The surface this nanobody covers is a mix of helix, strand and loop on an ABM domain-containing protein, with aromatic and aliphatic side chains lying among arginines, histidines and other polar groups.

Target sequence: MITVMNRIGVKPEFAAQFEESFRNRAGLVDGMPGFIRNEVLKPTKPGDPYIVLTYWQDEPSFRAWTESDEFKQGHARSGSLPHDAFTGRPVLEVHDVLLSSDN

Starting nanobody: DVQLVESGGGLVQPGGSLRLSCAASGFTLNDYATGWFRQAPGKEREFIGAIQQFGIFPYYAVSEKGRFTISRDNSKNTLYLQMNSLRPEDTAVYYCAADEDTKGSYFRPEDFAYWGQGTLVTVSS

In silico complex, binder last:
């Protein structure tokens, strides 16, 4: 199991617009092979980024999604705010889940 | 080694459309942050738009809202810029850029390690 984590710095004056863009998204990824879960994390402290956290069975499953026609169509202009709404380039990282603990 | 080669520039009438291509070699385009900049005579390079690795998060300059679209064809390892409703102020040399590292603050030219040679777009009646 892997995570794909995208850290997105958003200027405070654009925060409401950014959040709205995710509330209106259709679950295009939800039916993809190997998809597990998606979470959009809102910062609790000023200056911390938003995080889009997606869980996949393995990296090949995630890469297959990024190469799909559904992905390309859904991401063409989807969710675009002006670049000056952001504090910098989003930082994307892929991790293996080393340990997991529920309840 | 890493190379980026732009093509598709030329003369176009105001209100017209043009599609620029950026052929990448020496790396897999989908694994890099990639973007488009332009430079009009006597001006600094201006950010047009960029897309994160895997195509996850497109960003566009405010001035280009709705007119320009970044896309990719991974089978050809090529980045595209579709430009619609072109205006004389869009006249510039257009550059594609790429970077393996996702660090940087505002998608400035210094945030990208690799650049193409540029292709000229002239918008004139």
């Amino acid at each position: 199991m892997i995570t794909v984590m995208n850290r997105i710095g958003v200027k405070p004056e654009f925060a409401a617009q950014f959040e709205e863009s995710f509330r209106n998204r259709a679950g295009l990824v939800d039916g993809m092979p190997g998809f597990i879960r998606n979470e959009v994390l809102k910062p609790t402290k000023p200056g911390d980024p938003y995080i889009v956290l997606t869980y996949w069975q393995d990296e090949p499953s995630f890469r297959a999604w990024t190469e799909s026609d559904e992905f390309k169509q859904g991401h063409a202009r989807s969710g675009s705010l002006p670049h000056d709404a952001f504090t910098g380039r989003p930082v994307l990282e892929v991790h293996d889940v080393l340990l997991s603990s529920d309840n | 080694d890493v190379q980026l080669v732009e093509s598709g520039g030329g003369l176009v009438q105001p209100g017209g459309s043009l599609r620029l291509s950026c052929a990448a070699s020496g790396f897999t385009l989908n694994d890099y942050a990639t973007g488009w900049f332009r430079q009009a005579p006597g001006k600094e390079r201006e950010f047009i738009g960029a897309i994160q690795q895997f195509g996850i998060f497109p960003y566009y300059a405010v001035s280009e809202k709705g007119r320009f679209t970044i896309s990719r064809d991974n089978s050809k390892n090529t980045l595209y810029l579709q430009m619609n409703s072109l205006r004389p102020e869009d006249t510039a040399v257009y550059y594609c850029a790429a970077d393996e590292d996702t660090k940087g603050s505002y998608f400035r030219p210094e945030d990208f390690a690799y650049w193409g040679q540029g292709t000229l777009v002239t918008v004139s009646s």

Residues are numbered sequentially along each chain, not by an antibody scheme, and every change is made in the binder, whose variable loops are CDR1, CDR2 and CDR3. All structures and binding outcomes here are computed, and none is measured.

In CDR2, Gln53 rests against target Leu92, and Tyr59 against target Phe86 and Pro90. Does changing glutamine 53 to arginine and tyrosine 59 to valine make the starting design bind better?

Prediction: Yes, modelled binding goes up, and this variant becomes the running best. Arg53 keeps the contact with target Leu92, while Val59 meets target His83 and Phe86. Binder Tyr106 now reaches target Arg89 and Pro90, as binder Phe107 leaves that arginine. A smaller residue at 59 may let this target loop settle differently, though either change could be responsible.

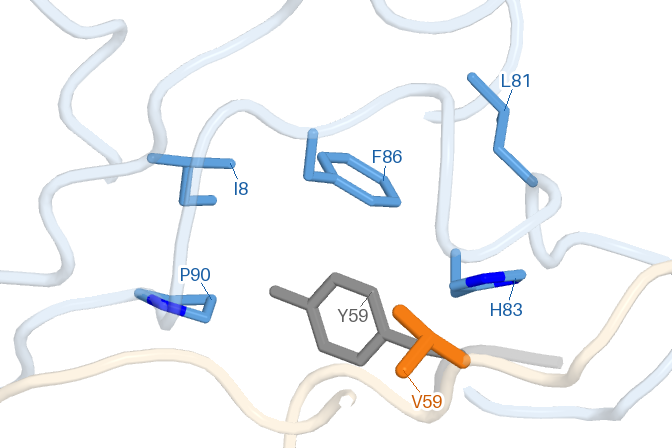
Tyrosine 59 to valine near target His83, Phe86 and Pro90, with the old side chain gray, the new one orange and target residues blue. Dashes in these pictures mark polar contacts in a single prediction; the text goes by what most predictions agree on, which may be fewer bonds.

In CDR1, Asn30 only grazes target Arg63, Thr66 and Glu67, while Asp31 forms a salt bridge with that arginine. Is changing asparagine 30 to aspartate and aspartate 31 to threonine likely to harm binding?

Prediction: No, it is likely neutral, and the running best stands. Thr31 makes no lasting contact, but Asp30 takes over the bridge. Moving the charge by one position seems to be an even trade.

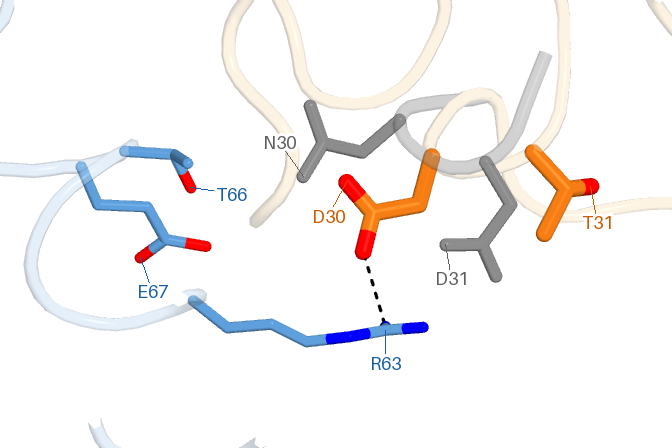
Asparagine 30 to aspartate and aspartate 31 to threonine, with target Arg63, Thr66 and Glu67.

CDR2's Phe54 lies against target Phe62, Arg63 and Leu92, and its Phe57 against target Ile8, Phe86 and Pro90. Is a variant with phenylalanine 54 to tyrosine and phenylalanine 57 to asparagine better than the running best, worse or the same?

Prediction: Worse. Tyr54 adds a hydrogen bond to target Arg63. Asn57 bonds to target Asn6, which binder Gln52 releases, and no longer covers target Ile8 or Phe86. The new polar contacts may not repay the lost hydrophobic burial.

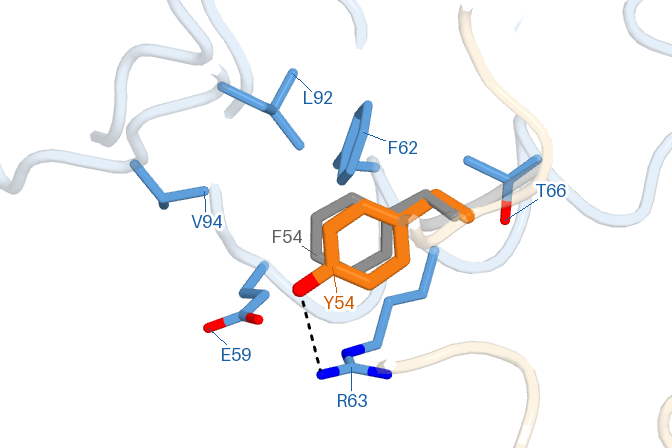
Phenylalanine 54 to tyrosine, with target Phe62, Arg63, Thr66 and Leu92.

Tyr106 in CDR3 leans on target Arg89 and Pro90. Does tyrosine 106 to glutamate strengthen or weaken the complex?

Prediction: It strengthens the modelled complex and is carried forward. The backbones of binder Glu106 and Ser105 now hydrogen bond to target Arg89, and binder Phe107 and Phe112 close against it. Glutamate forms no salt bridge, so it probably helps by letting CDR3 reseat around the arginine, perhaps aided by general charge attraction.

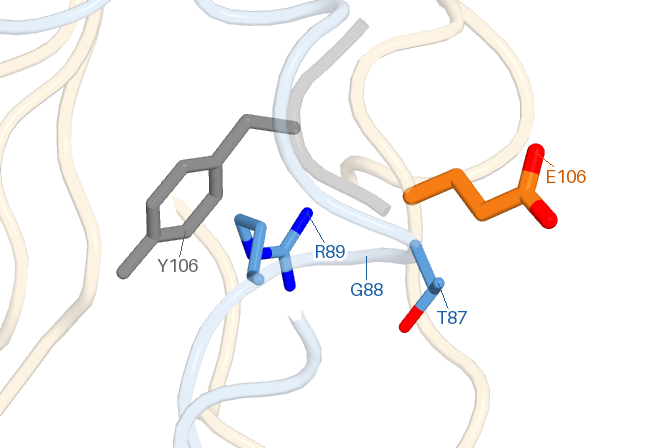
Tyrosine 106 to glutamate, with target Thr87, Gly88 and Arg89 and the old binder laid onto the new pose.

Binder Arg53 touches target Leu92 and hydrogen bonds to its backbone, while the backbone of Asp111 in CDR3 bonds to target Arg89. What is the expected outcome of arginine 53 to lysine with aspartate 111 to tyrosine?

Prediction: Probably diminished binding. Both new residues keep those contacts, although framework Glu64 loses its salt bridge to target Arg77. The local contacts do not explain the decline; removing a negative charge near target Arg89 is one possibility.

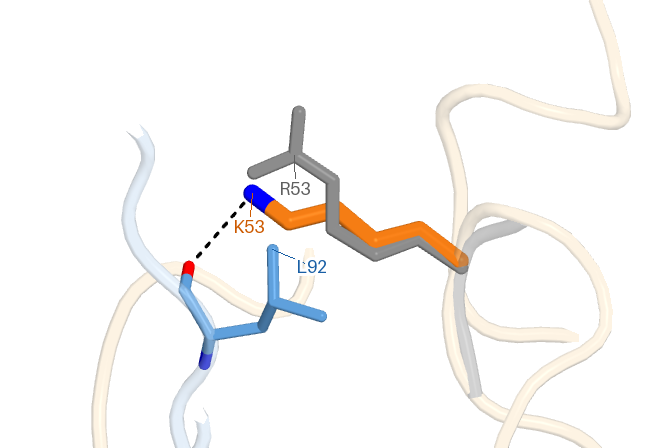
Arginine 53 to lysine, with target Leu92.

Binder Val59 sits against target His83 and Phe86, and Glu100 in CDR3 just brushes target Arg89. Is there any benefit from valine 59 to tyrosine with glutamate 100 to serine?

Prediction: None, the pair is a large predicted liability. Tyr59 adds contact with target Pro90 and Ser100 makes no stable contact. Binder Gln52 slips off target Leu92, and binder Asp101 loses its salt bridge to target Arg89. Bulk at 59, reduced CDR3 charge or both may disturb the fit.

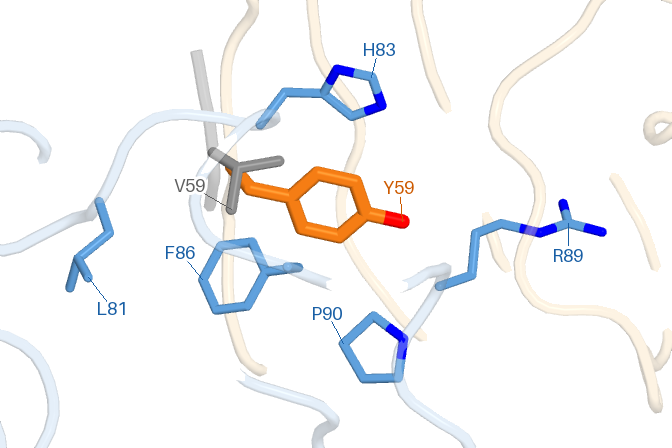
Valine 59 to tyrosine, with target His83, Phe86 and Pro90.

Binder Phe57 covers target Ile8, Phe86 and Pro90, while binder Glu100 lies at the fringe of target Arg89. Does phenylalanine 57 to methionine with glutamate 100 to aspartate improve binding?

Prediction: No, the variant is computed to bind worse. Met57 reaches the same partners, and Asp100 has no steady one. Binder Arg53 no longer packs against target Leu92, nor binder Pro58 against target His75. A flexible methionine may support CDR2 less well than a ring, though the shorter acid could also matter.

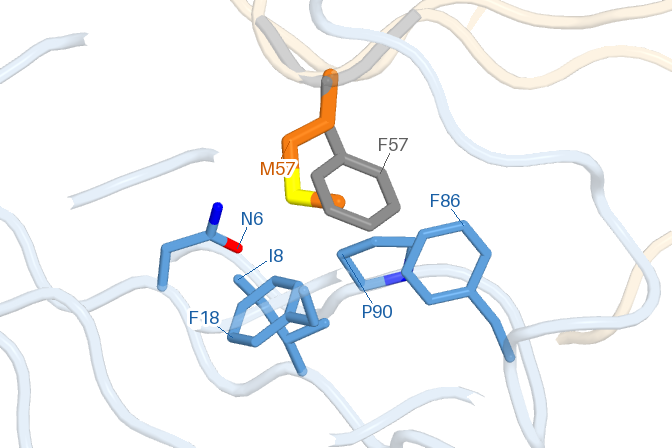
Phenylalanine 57 to methionine, with target Ile8, Phe86 and Pro90.

Binder Phe54 now contacts target Phe62, Arg63, Thr66 and Leu92, and binder Glu106 makes its backbone bond to target Arg89. Is phenylalanine 54 to tyrosine with glutamate 106 to leucine likely to be harmful?

Prediction: Yes, likely harmful. Tyr54 keeps the same neighbours, but Leu106 loses the bond and binder Phe112 parts from target Arg89. This suggests a looser CDR3, without ruling out a cost from the tyrosine.

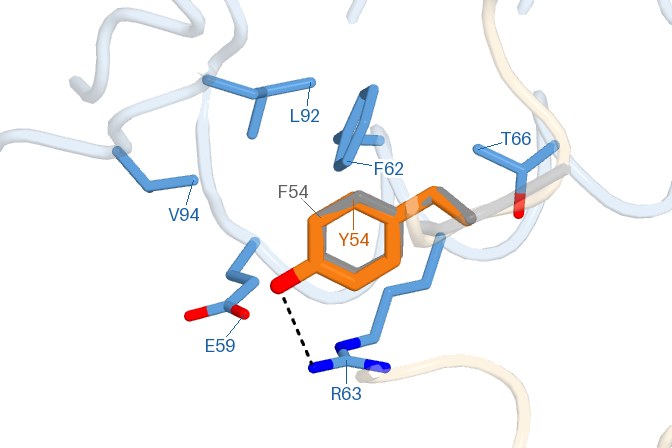
Phenylalanine 54 to tyrosine, among target Phe62, Arg63, Thr66 and Leu92.

Binder Arg53 bonds to the backbone of target Leu92, and binder Asp111 uses its own backbone to hold target Arg89. How does arginine 53 to phenylalanine with aspartate 111 to tryptophan compare with the running best?

Prediction: Far worse. No reliable bound arrangement emerges, so new contacts cannot be read. Large aromatic rings may fit poorly where charged residues sat.

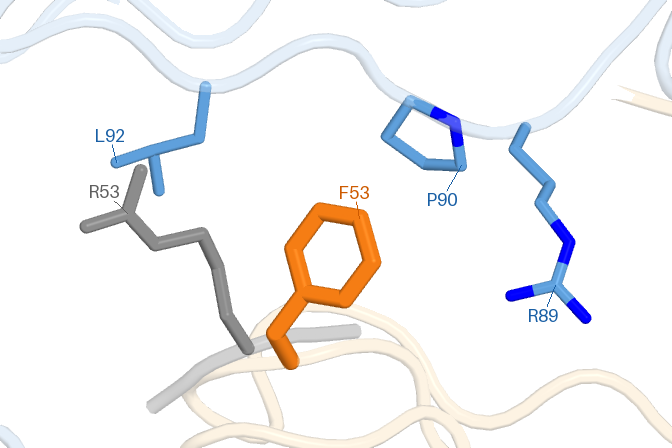
Arginine 53 to phenylalanine, with target Arg89, Pro90 and Leu92.

In CDR3, Asp99 forms a salt bridge with target Arg89, and Phe107 lies across target His83, Gly88 and Arg89. Does aspartate 99 to leucine with phenylalanine 107 to methionine strengthen or weaken the complex?

Prediction: It greatly weakens the modelled complex. Leu99 cannot form the bridge, and Met107 retains only target His83. Binder Asp101, Glu106 and Asp111 also lose their bonds to target Arg89, suggesting that the contacts around it depend on one another.

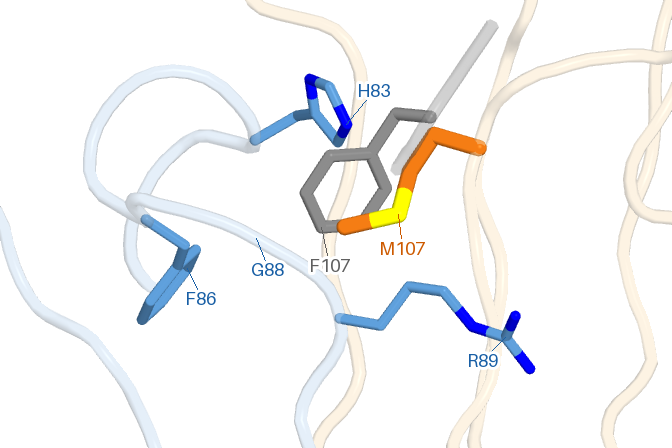
Phenylalanine 107 to methionine, with target His83, Phe86, Gly88 and Arg89.

Binder Asp99 and Asp101 both pair with the positive charge of target Arg89. What outcome is expected from aspartate 99 to glycine with aspartate 101 to arginine?

Prediction: Probably much diminished binding. Neither new residue holds on to the target, and binder Glu106 loses its backbone bond. Stripping away the acids and adding a positive charge plausibly makes CDR3 a poor host for an arginine.

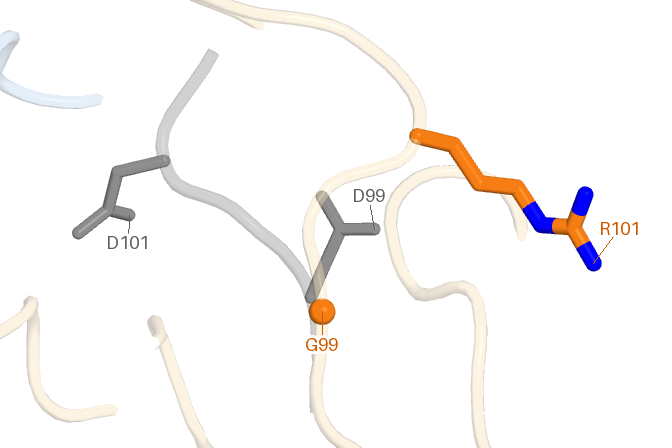
Aspartate 99 to glycine and aspartate 101 to arginine, with the old binder laid onto the new pose and no target residue close enough to draw.

Gly55 in CDR2 skims target Phe71 and His75, while binder Phe107 rests on target His83, Gly88 and Arg89. Does any benefit come from glycine 55 to glutamine with phenylalanine 107 to methionine?

Prediction: None, this is a severe predicted liability. The binder cannot be placed with confidence, so contacts offer no explanation. Glycine may allow a turn that glutamine strains, and losing the ring at 107 may add to the cost.

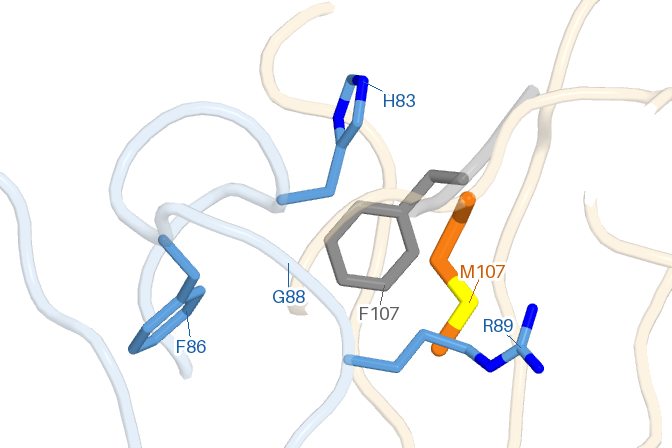
Phenylalanine 107 to methionine, with target His83, Gly88 and Arg89 and the variant laid onto the earlier design's pose.

Binder Asn30 has only marginal contact with target Arg63 and Glu67, whereas binder Glu106 bonds through its backbone to target Arg89. Does asparagine 30 to glycine with glutamate 106 to phenylalanine give better binding?

Prediction: No, expected binding falls. Gly30 has no stable partner, and Phe106 loses the bond, scarcely reaching target Gly88 and Arg89. Like tyrosine and leucine, phenylalanine may seat CDR3 less well than glutamate does.

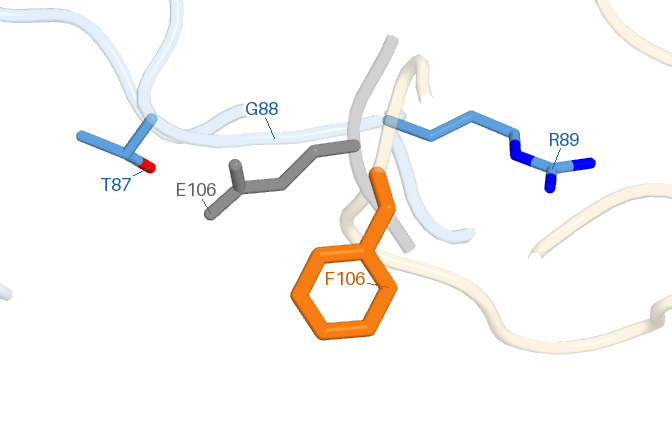
Glutamate 106 to phenylalanine, with target Thr87, Gly88 and Arg89.

Binder Asp31 bridges to target Arg63, and Phe112 in CDR3 presses on target Arg89. Is aspartate 31 to glutamine with phenylalanine 112 to glutamine likely to hurt?

Prediction: Yes, likely very harmful. The model gives no trustworthy complex. Unlike the earlier change at 31, this one supplies no replacement acid at 30, so the hold on both target arginines may suffer at once.

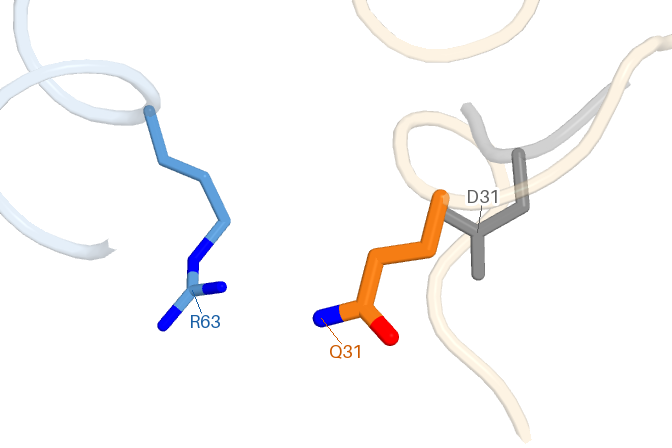
Aspartate 31 to glutamine, with target Arg63.

Gln52 in CDR2 hydrogen bonds to target Asn6 and the backbone of target Pro90, and touches target Leu92; binder Asp99 pairs with target Arg89. Is glutamine 52 to leucine with aspartate 99 to tryptophan better than the running best, worse or the same?

Prediction: Far worse, with no dependable placement of the binder. Leucine's side chain cannot hydrogen bond and tryptophan carries no charge, so either change could leave polar target groups without partners.

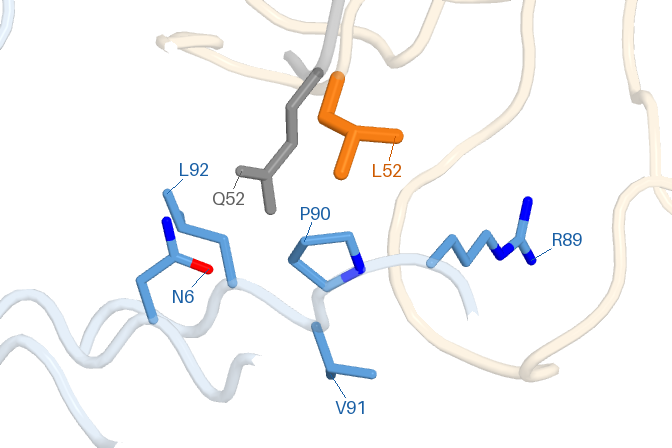
Glutamine 52 to leucine, with target Asn6, Pro90 and Leu92.

Ala33 in CDR1 hardly reaches target Arg89, and Pro58 in CDR2 rests on target His75. Does alanine 33 to phenylalanine with proline 58 to methionine strengthen or weaken the complex?

Prediction: It strengthens the modelled complex, and both changes join the running best. Phe33 lies against target Arg89 and Pro90, while Met58 only grazes target His75. Binder Ile56 gains target Trp65 and Leu92, although binder Asp101 loses its salt bridge. The ring may fill spare room, and removing proline may let CDR2 settle; their shares cannot be separated.

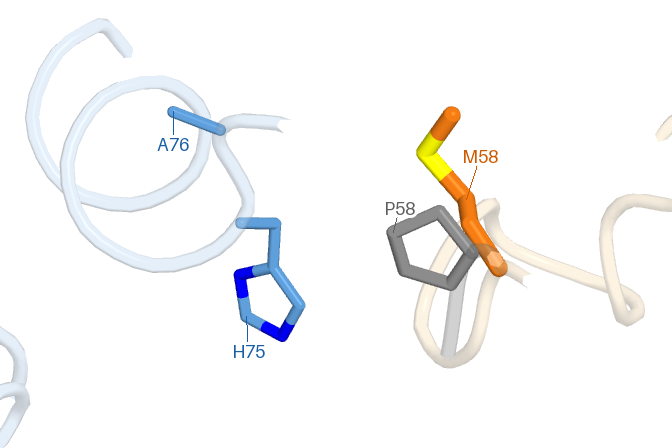
Proline 58 to methionine, with target His75 and Ala76.

Ile56 in CDR2 nestles among target Phe62, Trp65, Phe71 and Leu92, and its backbone bonds to target His75. Is there any benefit from isoleucine 56 to leucine?

Prediction: No benefit and no harm are expected, so isoleucine stays. Leu56 keeps the hydrophobic partners but drops the backbone bond, and binder Phe33 and Gln52 each lose an interaction with target Pro90. The pocket apparently accepts either of these similarly sized side chains.

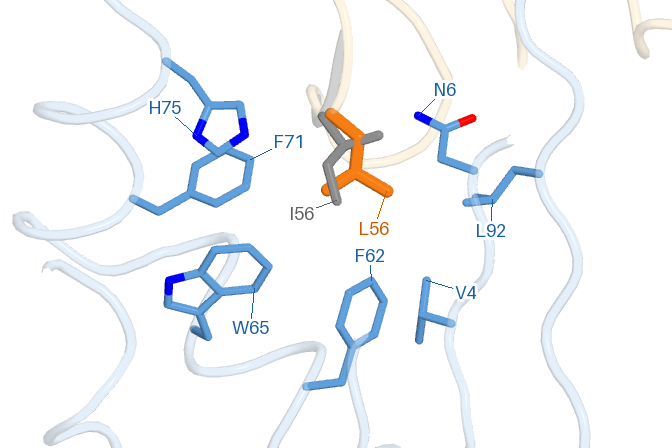
Isoleucine 56 to leucine, with target Phe62, Trp65, Phe71, His75 and Leu92.

Binder Val59 contacts target His83 and Phe86, and the backbone of binder Asp111 bonds to target Arg89. What is the expected outcome of valine 59 to leucine with aspartate 111 to proline?

Prediction: Probably diminished binding. Leu59 keeps the same partners, but Pro111 loses the bond and binder Phe33 leaves target Pro90. Proline removes a charge and constrains the backbone, which may unsettle CDR3, though extra bulk at 59 could contribute.

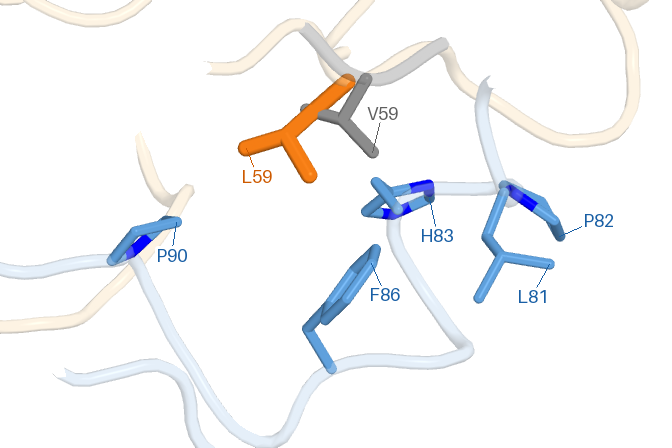
Valine 59 to leucine, with target His83, Phe86 and Pro90.

The best design overall combines alanine 33 to phenylalanine, glutamine 53 to arginine, proline 58 to methionine, tyrosine 59 to valine and tyrosine 106 to glutamate. It is predicted to bind far better than the start, with a confidently modelled interface.

Its sequence: DVQLVESGGGLVQPGGSLRLSCAASGFTLNDYFTGWFRQAPGKEREFIGAIQRFGIFMVYAVSEKGRFTISRDNSKNTLYLQMNSLRPEDTAVYYCAADEDTKGSEFRPEDFAYWGQGTLVTVSS

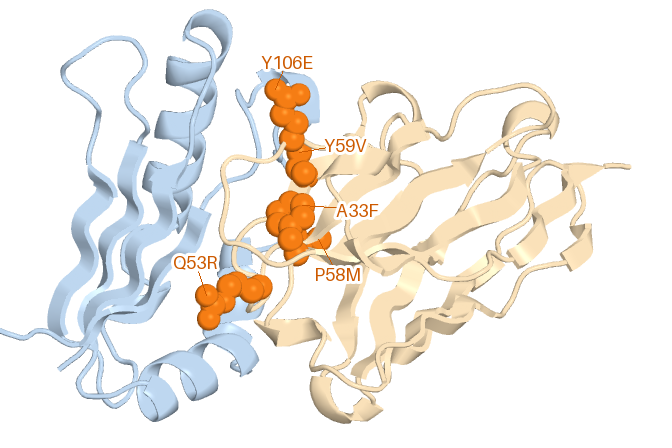
The whole final complex, with the target pale blue, the binder pale orange and the side chains that differ from the start as orange spheres.

Against this target, the predictions favor above all a binder that surrounds target Arg89. The best design does so with an acid at 99, aromatic rings at 33, 107 and 112, and backbone hydrogen bonds from 105, 106 and 111. Glutamate in place of tyrosine at 106 is the only gain traced to a single change; most other preferences are inferred from pairs.

In CDR2, they favor hydrophobic side chains of fitting size: phenylalanine at 54 and isoleucine or leucine at 56 against target Phe62 and Leu92, phenylalanine at 57 over target Ile8, Phe86 and Pro90, and a compact valine at 59. Polar support comes from binder Gln52 and from an aspartate at 30 or 31 facing target Arg63. Arginine at 53 and glycine at 55 appear worth keeping.

The changes to avoid, on these predictions, are removing the acids at 99, 106 or 111, adding positive charge beside target Arg89, and trading interface phenylalanines for polar or flexible side chains.